# Designing a minibinder against interleukin-1

The target was interleukin-1 from Marmotini.

Target sequence: RIKSVTCSKFLIRDPNQQVLVLEGGVLKAVPDRHTRTGEIFYIATSKETSSISSGSTTEANHIFLAVCKGKLCLCCDKVKEPKCPLLELKNKNISELNSLDEEYSLPFTFIQEMVGSYFTLESAANPGCFICTSKTPMQPVGMTKEPGKENNTQFKFQIANADLNSTHSG

Starting binder sequence: QSESWFELRQLRFILQVVAVDNKSMSEEEKRRILRDILGRVKDIARSSAGDEEIEELAELVQRFIERLMQ

All structures and binding effects described here were predicted by computation, not measured in a laboratory.

## Helix 1 and its neighboring loop

The first mutant combined Trp5→Arg and Phe13→Leu in the binder's helix 1. Trp5 had only grazed the target's Thr49, while Phe13 lay against its Phe10, Ile43, Gln112 and Phe157. The modelled interface improved greatly, and this became the current lead. Arg5 made no lasting contact, and Leu13 met target Phe10 and Asn61. A smaller hydrophobic side chain may have seated the helix better, though neither substitution was tested alone.

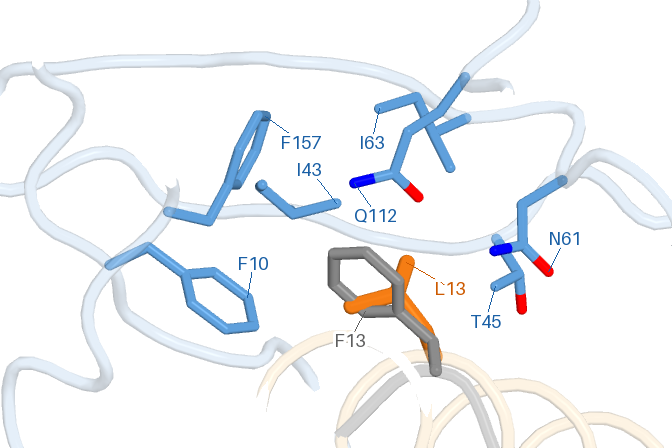
Phe13→Leu near target Phe10, Ile43 and Asn61, with the old side chain gray, the new one orange and target residues blue. Here and below, any dashes link polar atoms that lie close in one sampled model; only those that persist from model to model count as bonds in the text.

Arg9→Lys shortened a positive side chain that rested on the target's Thr45. Predicted affinity fell. Lys9 kept that contact and hydrogen-bonded to the backbone of target Ser46 and Lys47, but the binder's Phe6, Gln10 and Leu13 each lost packing. Those losses may have outweighed the new bonds.

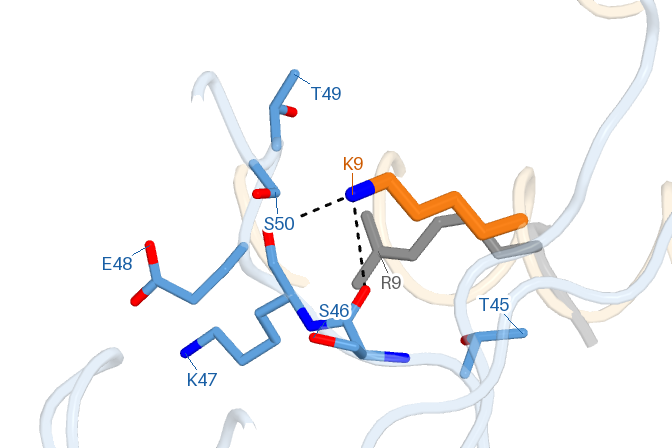
Arg9→Lys beside target Thr45, Ser46 and Lys47.

Leu13→Arg placed a charge where leucine touched the target's Phe10 and Asn61. By the model, this mutant was far less likely to bind. It could not be placed reliably on the target, probably because a long, charged side chain is costly to bury beside an aromatic ring.

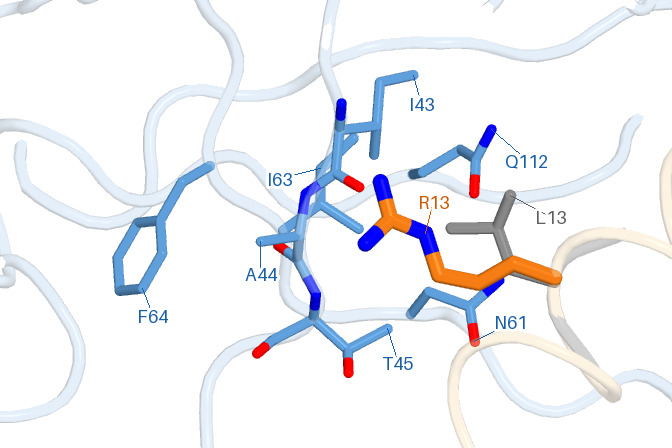
Leu13→Arg, laid onto the earlier design's pose, near target Ile43, Asn61 and Gln112.

In a binder loop, Ser24→Ala removed the hydroxyl from a residue touching the target's Gln158. Predicted affinity was essentially unchanged, and the current lead stayed. Alanine made the same contact, so the hydroxyl seemed dispensable.

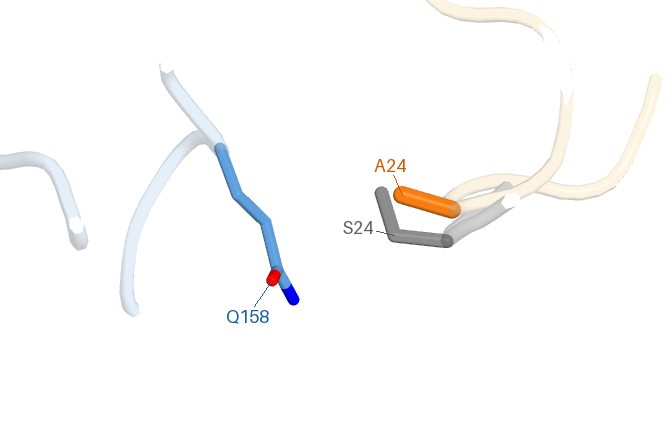
Ser24→Ala next to target Gln158.

Arg9→Tyr offered an aromatic ring in place of the arginine lying on target Thr45. The modelled interface improved, making this the current lead. Tyr9 lay along the target loop at Thr49, Ser50 and Ser51 and hydrogen-bonded to the backbone of both serines. The binder's Glu7 also gained a hydrogen bond to target Ser4. A broad ring with a polar tip plausibly suited this loop better than either flexible, positive side chain.

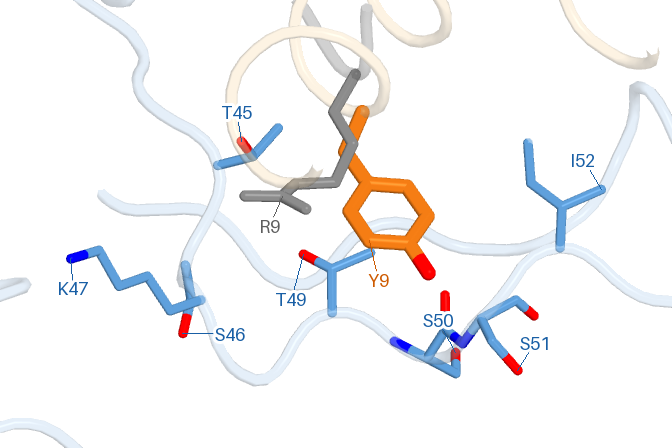
Arg9→Tyr beside target Thr45, Thr49, Ser50 and Ser51.

## The flanking helices and the Thr57–Asn61 stretch

The next mutant paired Glu3→Arg with Phe64→His. Glu3 had no stable target contact, and Phe64, in helix 3, leaned on the target's Thr57. The pair was expected to hurt binding. Neither new residue held on to the target, and the salt bridge from binder Arg12 to target Glu59 disappeared. Histidine may have been too small or polar to replace the phenyl ring, but the charge reversal could also have contributed.

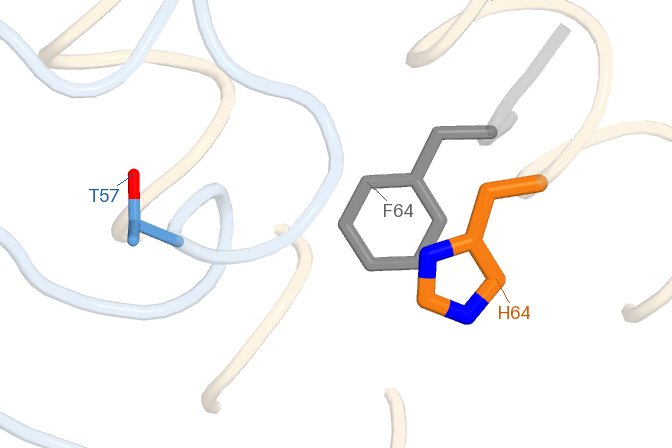
Phe64→His near target Thr57.

Arg12→Lys, Asp36→Glu and Arg40→Lys each preserved charge. Besides its salt bridge, Arg12 had hydrogen-bonded to target Asn61 and the Ala60 backbone. In helix 2, Asp36 touched target Ile2, and Arg40 touched Ile2 and Ser4. Predicted affinity dropped sharply. Lys12 still bonded to Asn61 and reached target Ser56 and Thr57, but lost Glu59. Glu36 and Lys40 left the target's N-terminal segment for Leu164 and, faintly, Asn165. Releasing that segment may have mattered, although no single substitution could be blamed.

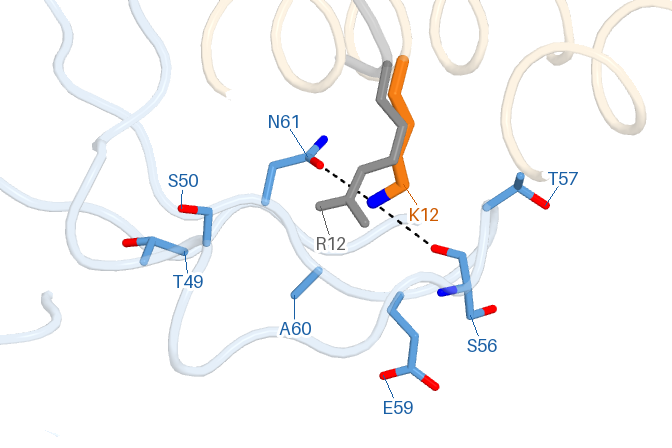
Arg12→Lys among target Ser56, Thr57, Glu59 and Asn61.

Arg12→Lys was then combined with Ser24→Thr and Ser26→Thr. Arg12 had engaged the target from Glu59 to Asn61, Ser24 had touched its Gln158, and Ser26 had no regular partner. The modelled interface deteriorated badly. The binder shifted, Lys12 only skimmed that stretch, and neither threonine made a lasting contact. Branched side chains might have disturbed the binder's loop, but their effect could not be separated from the lysine's.

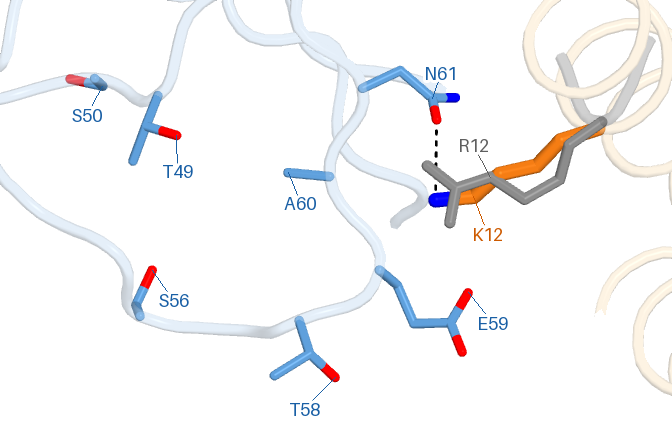
Arg12→Lys near target Thr58, Glu59, Ala60 and Asn61.

Gln16→Glu altered a residue that hydrogen-bonded to target Asn61 and the backbone of Thr57 and Glu59, while lying against Met114 and Phe119. The mutant was much less likely to bind, by the model. Glu16 kept only the Asn61 bond and sat near the like charge of Glu59, and the binder moved. Glutamate cannot donate hydrogen bonds as an amide does, and repulsion probably added to the cost.

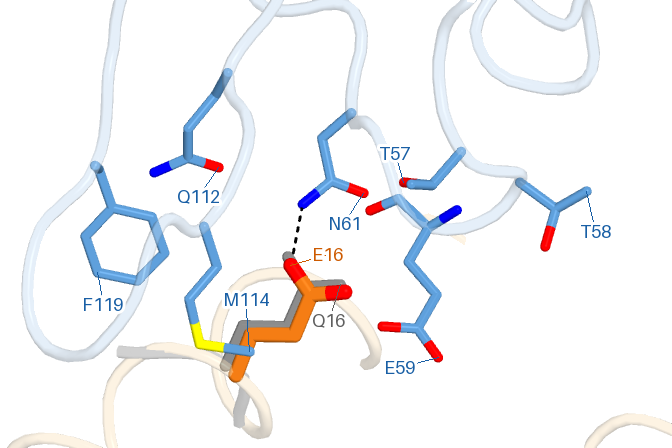
Gln16→Glu near target Thr57, Glu59, Asn61 and Phe119.

## The target's strands and their rim

Ile14→His came with Asp43→Gln. Ile14 had rested on the target's Ser8, and Asp43 had formed a salt bridge with its Arg1. Predicted affinity declined. His14 hydrogen-bonded to Ser8 and touched target Leu164, but neutral Gln43 only brushed Arg1 and Ile2. The new bond perhaps failed to repay the lost charge pair, though histidine may itself have fitted poorly.

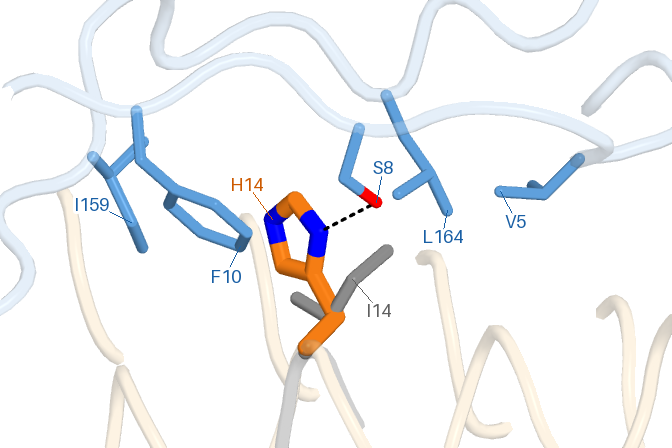
Ile14→His near target Ser8 and Leu164.

Another mutant carried Gln10→Ser and Val20→Thr. Gln10 had hydrogen-bonded to target Ser8 and Thr45 and to the backbone of Ile43 and Thr45, also touching Val5 and Thr6. Val20 lay on target Met114, Ser117 and Phe119. Together the substitutions were expected to hurt considerably. Ser10 retained only a bond to Thr45, whereas Thr20 kept valine's packing and added a backbone bond to target Lys156. Serine's short reach was the likelier cause, although it was not tested separately.

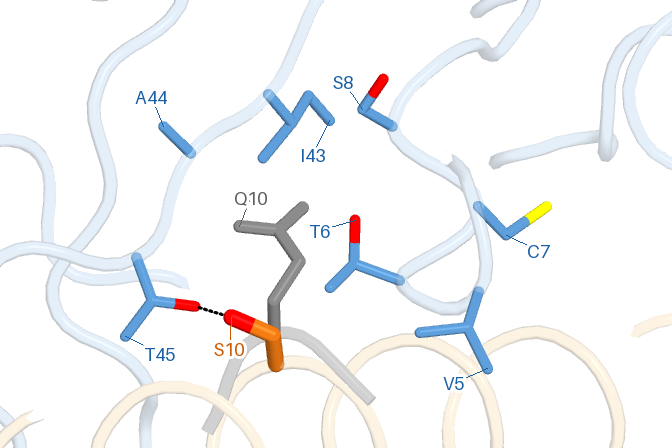
Gln10→Ser among target Thr6, Ser8, Ile43 and Thr45.

Asn22→Glu put a negative charge on a loop residue that just reached the target's Lys156. The model saw no real difference in binding, and the substitution was not kept. Glu22 formed a salt bridge with Lys156, while the one between binder Arg12 and target Glu59 vanished. The two may have cancelled, and exposed salt bridges often contribute little anyway.

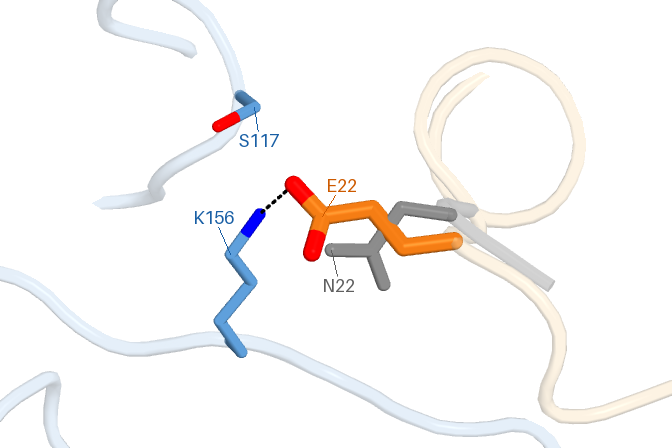
Asn22→Glu beside target Lys156.

Glu7→Gln and Gln16→Met were made together. Glu7 had hydrogen-bonded to target Ser4 and the Val5 backbone, and Gln16 to target Asn61 and the backbone of Thr57 and Glu59. Predicted affinity fell steeply. The binder shifted, Gln7 lost its hold, and Met16 touched Glu59 and Phe119 without hydrogen bonding. As with Glu16, losing the amide was a plausible cause, but the loss at position 7 could have mattered too.

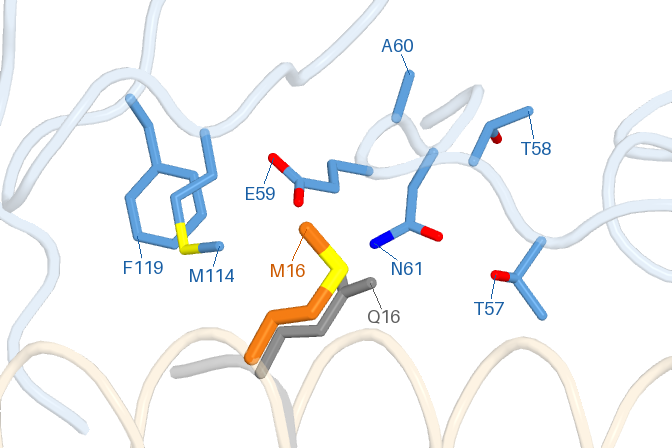
Gln16→Met near target Glu59, Asn61 and Phe119.

Phe64→Ala removed the ring that leaned on target Thr57. The modelled interface deteriorated. Ala64 did not reach the target, and binder Gln16 lost both its bond to the Thr57 backbone and its contact with Met114. The ring may have steadied this edge of the interface, consistent with the histidine mutant.

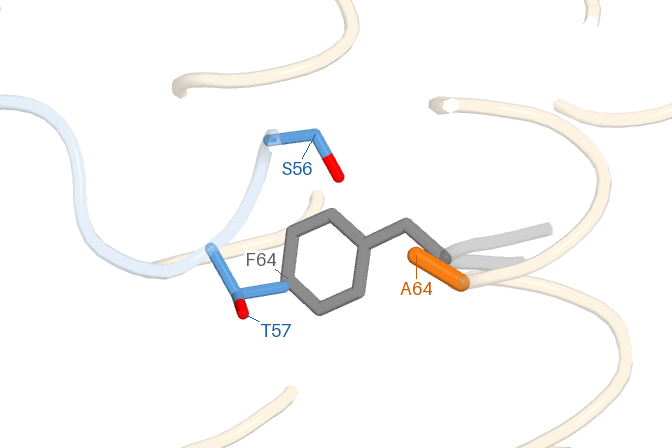
Phe64→Ala near target Ser56 and Thr57.

## The N-terminal half of helix 1

Glu3→Arg was next tested alone, at a position without a stable target partner. Binding became far less likely, by the model. Arg3 also found no partner, yet the binder moved, and its Phe6 and Glu7 lost their bonds to target Thr45 and Ser4. A positive charge near a helix's N-terminus can be destabilizing, but the contacts did not explain why this did more harm alone than alongside Phe64→His.

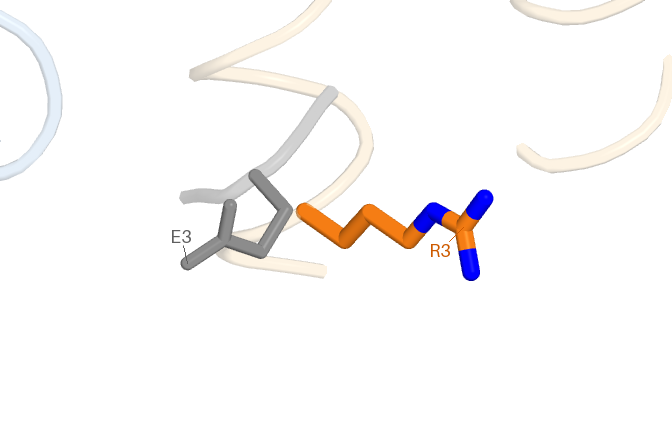
Glu3→Arg, with the old binder laid onto the new pose and no target residue close enough to draw.

Tyr9→Pro, Leu13→Asn and Val17→Ile all lay along one helical face. Tyr9 had covered target Thr49 to Ser51, Leu13 touched target Phe10, Thr45, Asn61 and Gln112, and Val17 met target Phe10, Phe119 and Phe157. The combination was expected to hurt severely. No dependable binding arrangement emerged. Proline can break a helix, and asparagine brought polarity to a hydrophobic site, so either might have sufficed. Isoleucine's effect remained unknown.

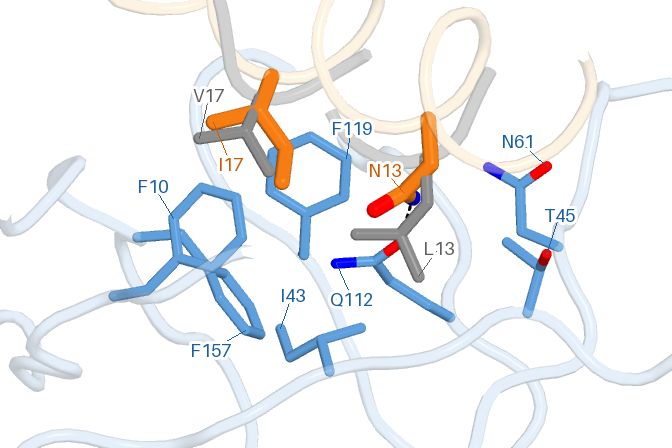
Leu13→Asn and Val17→Ile near target Phe10, Asn61, Phe119 and Phe157.

Phe6→Ile, Arg12→Lys and Met69→Asp made up the next mutant. Phe6 had touched target Thr45 and bonded to it through its own backbone, Arg12 had engaged target Glu59, Ala60 and Asn61, and Met69 had no lasting contact. Predicted affinity rose, and this became the current lead. Ile6 lay against target Thr45 and Lys47, Lys12 kept only the Asn61 bond, and Asp69 stayed clear. Binder Arg5 now hydrogen-bonded to the backbone of target Lys47 and Thr49. The smaller isoleucine may have let the helix approach that loop, though no substitution could be credited alone. Lys12, present in two poor mutants, was evidently tolerable here.

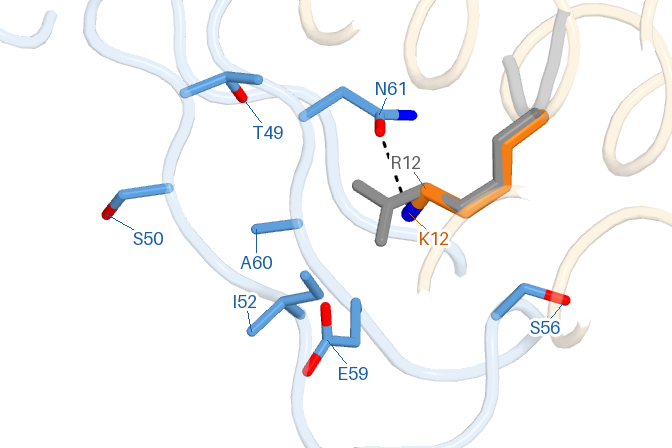
Arg12→Lys near target Glu59, Ala60 and Asn61.

## The interface as a whole

That mutant was the best overall, with a confidently modelled interface and predicted binding far better than the starting design's. It carried Trp5→Arg, Phe6→Ile, Arg9→Tyr, Arg12→Lys, Phe13→Leu and Met69→Asp.

Final binder sequence: QSESRIELYQLKLILQVVAVDNKSMSEEEKRRILRDILGRVKDIARSSAGDEEIEELAELVQRFIERLDQ

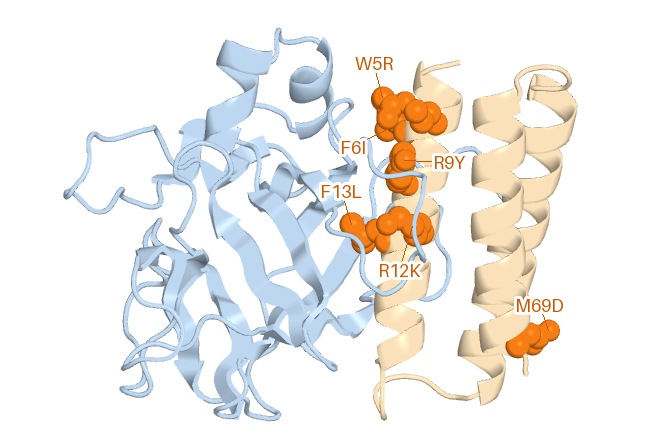
The whole final complex, with the target pale blue, the binder pale orange and side chains that differ from the start as orange spheres.

The predictions favored an interface carried by helix 1, with aliphatic side chains at binder positions 13, 14, 17 and 20 covering the target's face around Ser8, Phe10, Phe119 and Phe157. Polar anchors surrounded them: Gln10 bonding to target Ser8, Ile43 and Thr45, Gln16 to target Asn61, and Glu7 to target Ser4 and Val5. Against the target loop from Lys47 to Ile52, the model preferred tyrosine at position 9, accompanied in the best design by Arg5 and Ile6. At the edges, it favored Phe64 on target Thr57, and the best design retained Asp36, Arg40 and Asp43 along the target's N-terminus. Position 12 could reach target Asn61 with arginine or lysine, while Glu22 and Ala24 made little difference.

The predictions argued against arginine at positions 3 and 13, lysine at 9, a negative charge at 16 beside target Glu59, and a small residue at 64. Less directly, they discouraged shortening Gln10, putting proline within helix 1, and trading established hydrogen bonds or packing for a new contact elsewhere.